Biochemist: The target is acyl carrier protein from Cyanophyceae: MSEQAKINETVQDIVLDCIQEVTTQGWGRIQIEQGAAANILAGGGYIDSLGLTSLLIAIEQDIEAELGFTMNLTSTITEITPSSTNPLATVGSLTDYIVDCIHNATVCGGV

The starting design is a 77-residue minibinder: SARRLIRFLERNGYEVLDYTKGPYYDTVAVDLKGIIIELGINEDGEIYPMEIEAKTERDARLARRLAEALNVLIKNQ

Where do they meet?

Structural biologist: The structures are computed, so every effect on binding is a prediction, not a measurement. Binder Phe8, Tyr14, Leu32, Lys33 and Leu66 cover a hydrophobic patch around target Trp27 and Leu50. On the binder's second helix, Arg58 pairs with target Glu21 and Asp62, and Arg65 with target Glu60.

Biochemist: The first step puts L62F and L73S into that helix. What happens?

Structural biologist: The pair is expected to reduce affinity. Binder Leu62 grazes target Ser54, Ile57 and Gln61, while Leu73 brushes target Ser49, Leu50 and Thr53. The variant cannot be placed reliably, leaving it unclear whether added bulk or lost hydrophobic surface matters.

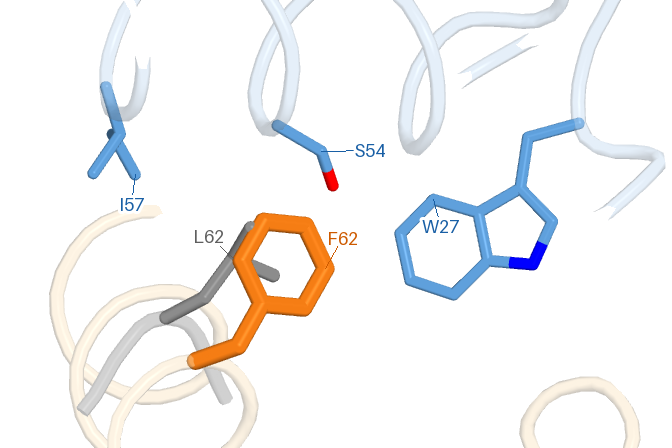
L62F is shown with the old side chain gray, the new one orange, and target Trp27, Ser54 and Ile57 blue. Each close-up shows one of several predicted models, with close polar atoms joined by dashes; the description keeps to bonds found in a majority of the models.

Biochemist: What about R58A, L66D and A69V, on the same helix?

Structural biologist: The predicted effect is negative. Alanine cannot make Arg58's salt bridges, and aspartate puts charge where Leu66 meets target Trp27, Leu50 and Thr53. Either could hurt, though the new arrangement is uncertain.

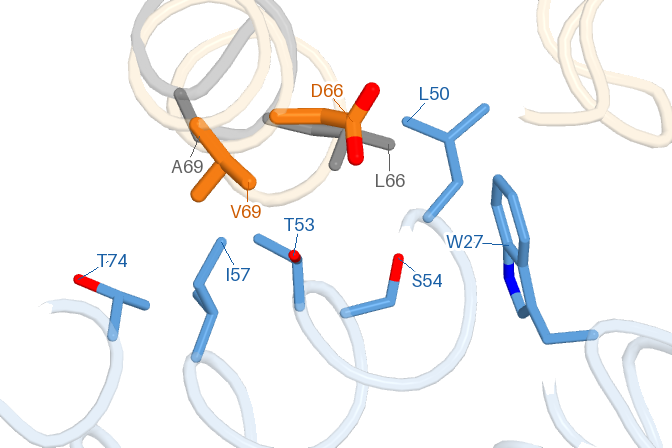
L66D and A69V are overlaid on the earlier pose near target Trp27, Leu50 and Thr53.

Biochemist: And Y14W with K33Y, in the loops?

Structural biologist: They give a poorer predicted binder. Tyr14 hydrogen-bonds to target Asp48, and Lys33 to the backbone of target Gly26. The bulkier replacements may disrupt those bonds, but no dependable pose emerges.

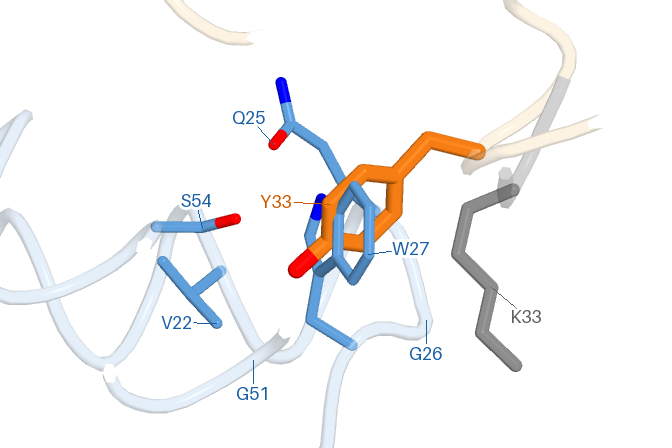
K33Y is superimposed on the earlier pose beside target Gly26 and Trp27.

Biochemist: Back on the second helix, what do D59S and L73I do?

Structural biologist: They are predicted to destabilize the complex. Binder Asp59 has no consistent partner, Leu73 only skims the target, and the variant's placement is unresolved, so the contacts offer no explanation.

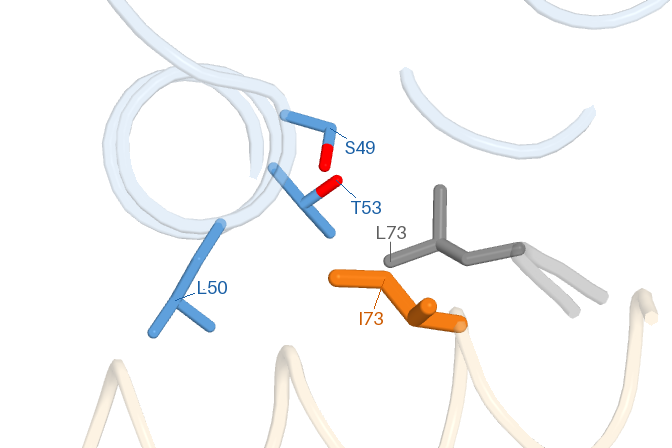
L73I appears with target Ser49, Leu50 and Thr53.

Biochemist: How does the starting design respond to Y14L and L62R?

Structural biologist: They are expected to enhance affinity greatly, and this variant becomes the incumbent, the best so far. Where leucine made glancing contact, Arg62 forms a salt bridge with target Glu21, hydrogen-bonds to Gln25 and lies against Ile57 and Ala58. Its long stem and charged tip seem suited to this mixed surface. Binder Leu14 touches target Trp27 and Leu50 but gives up the Asp48 bond. Neither substitution is isolated here.

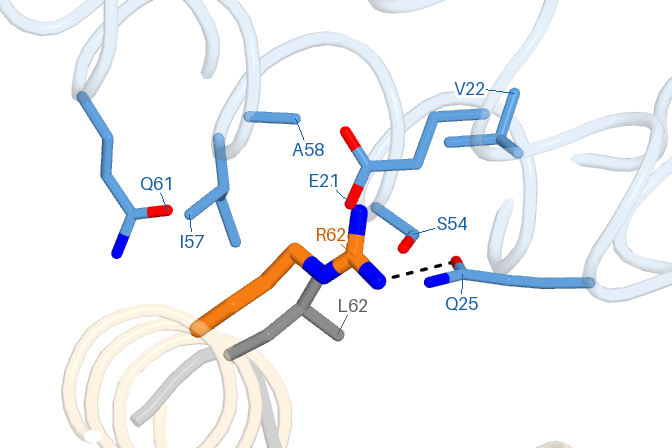
L62R is shown among target Glu21, Gln25, Ile57 and Ala58.

Biochemist: Next come R65L and L70E, both in the second helix.

Structural biologist: The predicted effect is strongly negative. Leucine cannot keep Arg65's salt bridge to target Glu60, and Glu70 brings charge where leucine grazed target Leu50. Both are plausible costs, although there is no trustworthy pose to inspect.

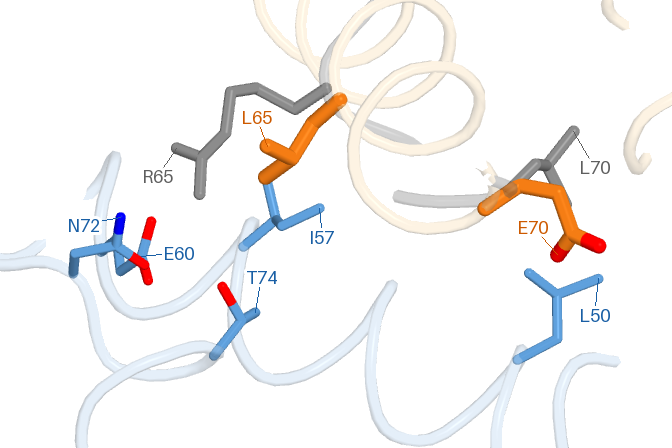
R65L and L70E are overlaid on the earlier pose with target Leu50, Ile57 and Glu60.

Biochemist: What of N12K in the first helix, A29V in the second strand and I74L in the second helix?

Structural biologist: Predicted affinity is essentially unchanged, so the incumbent stays. Lys12 keeps asparagine's contact with target Leu50 and adds a salt bridge to Asp48, perhaps offset by the cost of shedding water. Binder positions 29 and 74 have no steady partners before or after.

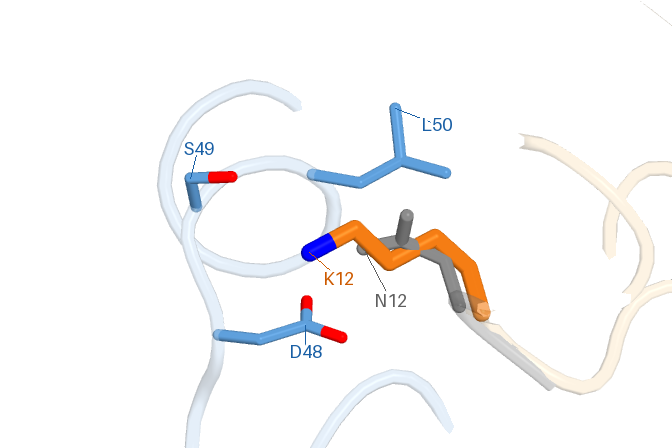
N12K appears beside target Asp48, Ser49 and Leu50.

Biochemist: And R58Q, R65I and L70F together?

Structural biologist: These are expected to reduce affinity. The binder shifts, with Ile65 against target Ser54, Ile57, Ala58 and Gln61, and Phe70 against target Leu50. Gln58 merely brushes target Glu21. The added packing apparently cannot repay the salt bridges of both arginines.

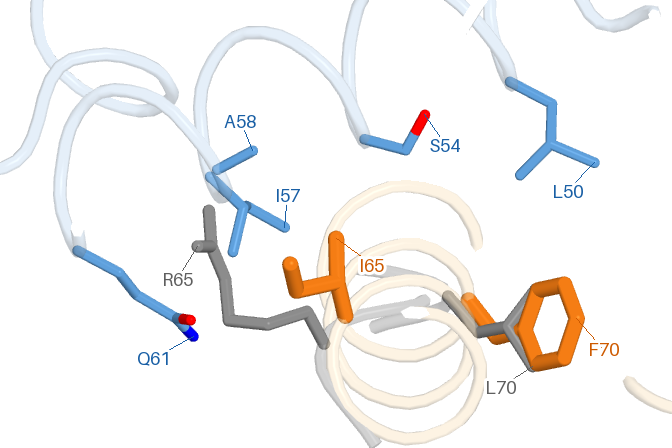
R65I and L70F are shown near target Leu50 and Ile57, with the old binder laid onto the new pose.

Biochemist: Suppose L14Y restores the loop tyrosine, alongside V72E in the second helix.

Structural biologist: That is a better predicted binder, and both substitutions carry forward. Tyr14 retains leucine's packing against target Trp27 and Leu50 while recovering the Asp48 hydrogen bond. Binder Arg62 also gains a bond to target Ser54. Neither valine nor glutamate at binder position 72 steadily engages the target, making tyrosine the likelier contributor.

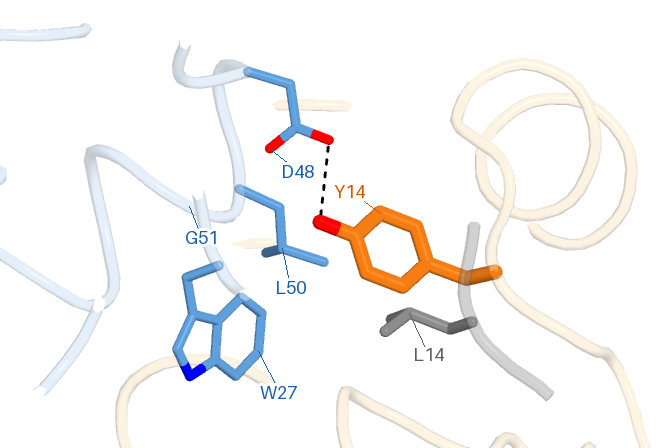
L14Y is shown with target Trp27, Asp48 and Leu50.

Biochemist: What follows from E46R in the fourth strand, with D59L and R64Y in the second helix?

Structural biologist: They are predicted to stabilize the complex, and all enter the incumbent. Leu59 sacrifices aspartate's hydrogen bond to target Gln25 but removes a negative charge near target Glu21, plausibly easing repulsion. Binder Leu73 now rests against target Ser49. Positions 46 and 64 of the binder lack lasting contacts, though indirect contributions remain possible.

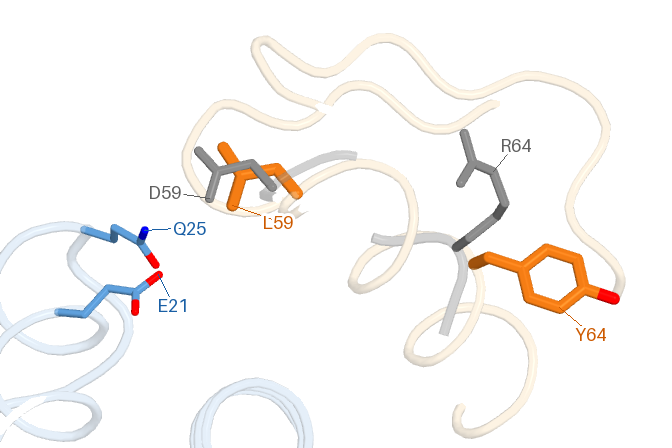
D59L and R64Y appear with target Glu21 and Gln25.

Biochemist: How about L32F in the second strand, plus L66E?

Structural biologist: This is a far poorer predicted binder, with no reliable placement. Leu32 touches target Trp27, and Leu66 nestles among target Trp27, Leu50, Thr53, Ser54 and Ile57. Burying a carboxylate there is probably costly, consistent with the earlier aspartate variant.

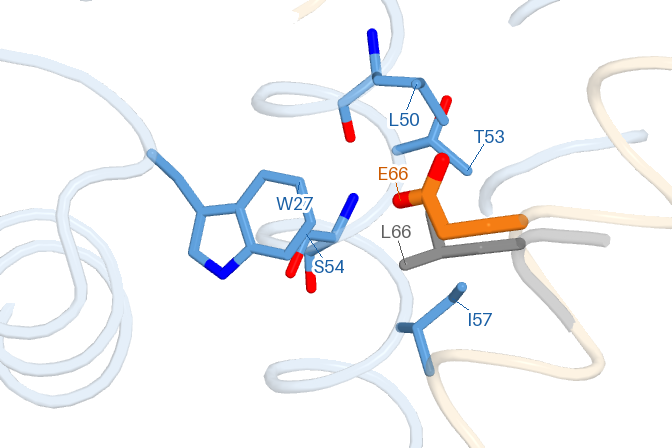
L66E is overlaid on the earlier pose among target Trp27, Leu50 and Ile57.

Biochemist: What do the loop substitutions Y14L and K33R do with helical R61K?

Structural biologist: Their predicted effect is negative. Arg33 preserves lysine's contacts with target Gly26 and Trp27, and Lys61, like arginine, hardly reaches target Gln61. The likelier costs are the hydrogen bonds lost from binder position 14 to target Asp48 and from binder Arg62 to target Ser54.

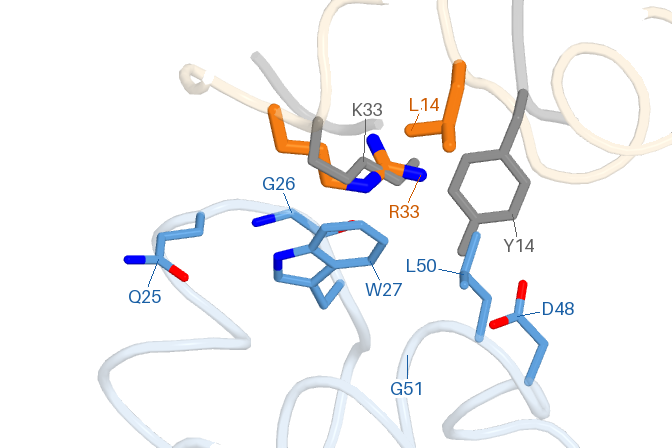
K33R and Y14L are shown near target Gly26, Trp27, Asp48 and Leu50.

Biochemist: And R62M with I74L?

Structural biologist: Expected affinity falls sharply. Met62 packs against target Trp27, Ile57 and Ala58 but loses arginine's links to Glu21, Gln25 and Ser54. Binder Lys33 also loses its bond to target Gly26. Since I74L makes no steady contact and appeared in a neutral step, methionine is the main suspect.

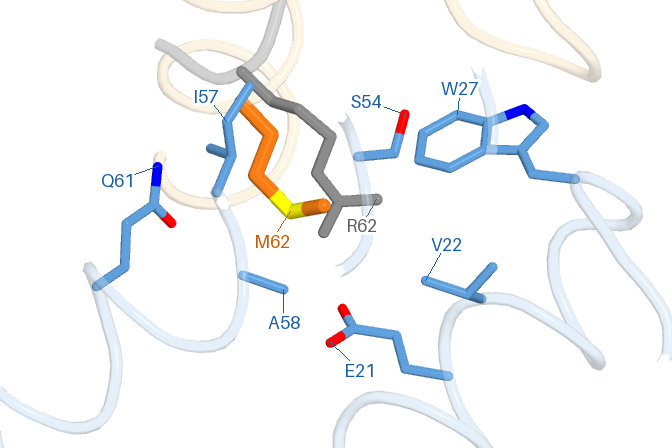
R62M appears among target Glu21, Trp27, Ser54 and Ile57.

Biochemist: Then L9M in the first helix, with R62G and R65K?

Structural biologist: They are predicted to destabilize the complex severely, leaving its geometry uncertain. Leu9 only grazes target Leu50. Glycine removes Arg62's side chain and may weaken the helix, while lysine may not reproduce Arg65's bonds to target Glu60 and Thr74.

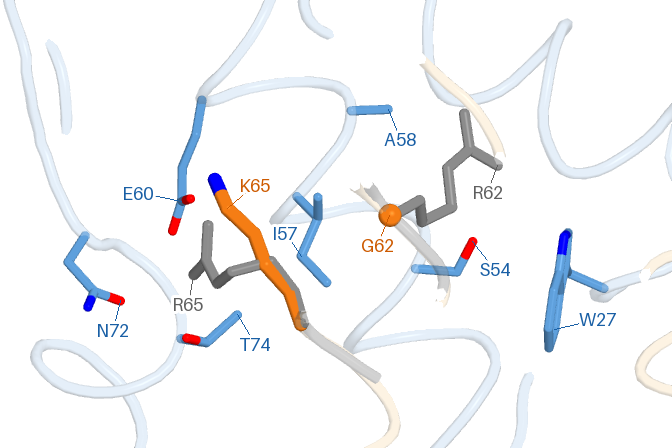
R62G and R65K are superimposed on the earlier pose near target Ser54, Ile57, Glu60 and Thr74.

Biochemist: How do Y14M and R58K fare?

Structural biologist: They are expected to reduce affinity substantially. Met14 still covers target Trp27 and Leu50 but loses the Asp48 bond. Lys58 pairs with target Asp62 and contacts Gln61, whereas arginine's broader tip bridges both Asp62 and Glu21. The two losses may add up.

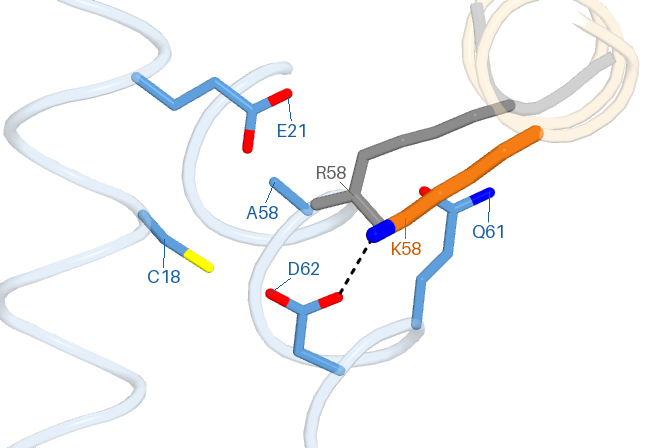
R58K is shown with target Glu21, Gln61 and Asp62.

Biochemist: What about F8T in the first helix, with R58T?

Structural biologist: The result is a much poorer predicted binder, without a clear pose. Threonine is probably too small to replace Phe8 against target Leu50, and it lacks the charge for Arg58's salt bridges.

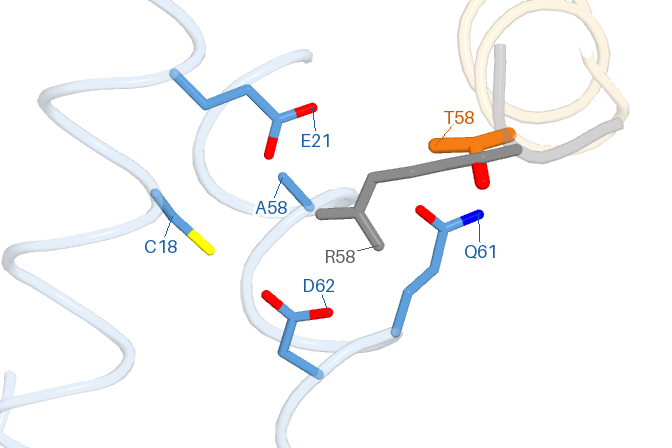
R58T is overlaid on the earlier pose beside target Glu21 and Asp62.

Biochemist: And if R58K comes with R61Y?

Structural biologist: The predicted effect is negative. Tyr61 makes fuller contact with target Gln61, but Lys58 again misses target Glu21, and binder Arg62 lets go of target Ser54. The extra packing seems insufficient compensation.

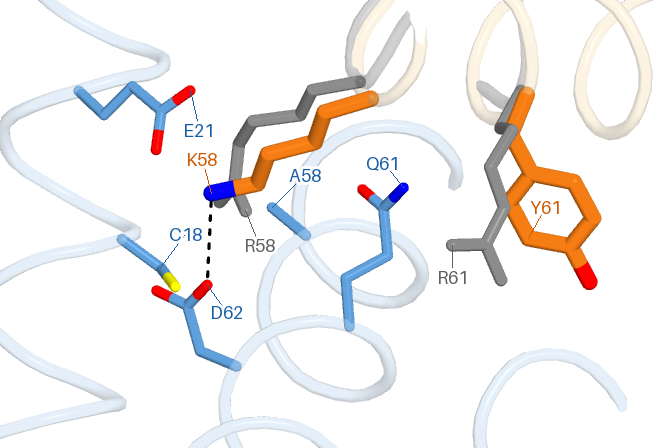
R58K and R61Y appear near target Glu21, Gln61 and Asp62.

Biochemist: What happens when Y14L and K33R accompany L59D?

Structural biologist: The combination is expected to reduce affinity. Arg33 again keeps lysine's contacts, Leu14 forfeits the bond to target Asp48, and Asp59 returns negative charge beside target Glu21. Those last two changes could both contribute.

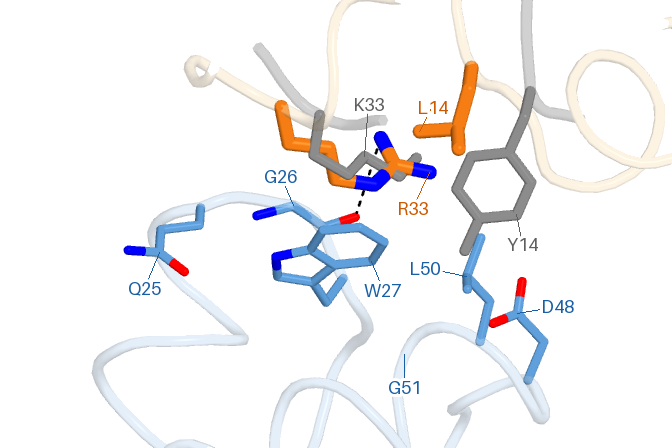
Y14L and K33R are shown with target Gly26, Trp27, Asp48 and Leu50.

Biochemist: Which design comes out best overall?

Structural biologist: The incumbent carrying E46R, D59L, L62R, R64Y and V72E is a far better predicted binder than the start: SARRLIRFLERNGYEVLDYTKGPYYDTVAVDLKGIIIELGINEDGRIYPMEIEAKTERLARRAYRLAEALNELIKNQ

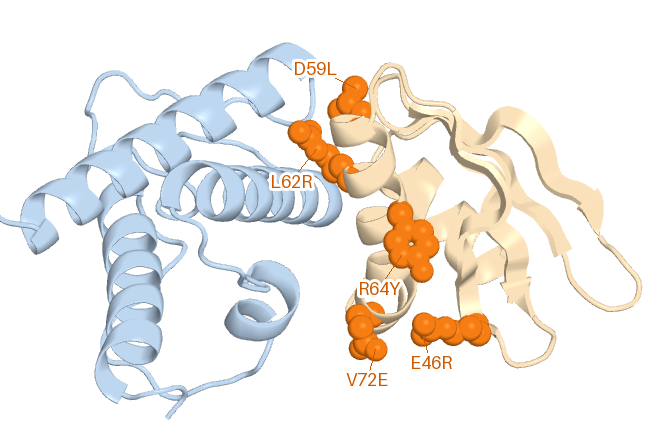
The whole final complex shows the target pale blue, the binder pale orange, and side chains differing from the start as orange spheres.

Biochemist: So what does this target want from a binder?

Structural biologist: The predictions favor arginines at binder positions 58, 62 and 65, facing target Glu21, Asp62 and Glu60. They also favor hydrophobic cover over target Trp27 and Leu50, from binder Leu66 supported by Phe8, Leu32, Leu70 and Leu73. In the binder's loops, Tyr14 combines packing with a hydrogen bond to target Asp48, while Lys33 reaches the backbone of target Gly26.

They argue against replacing those arginines, even with lysine, and against acidic side chains at binder positions 66, 70 and probably 59. Because every step combines substitutions, each single-position preference remains an inference.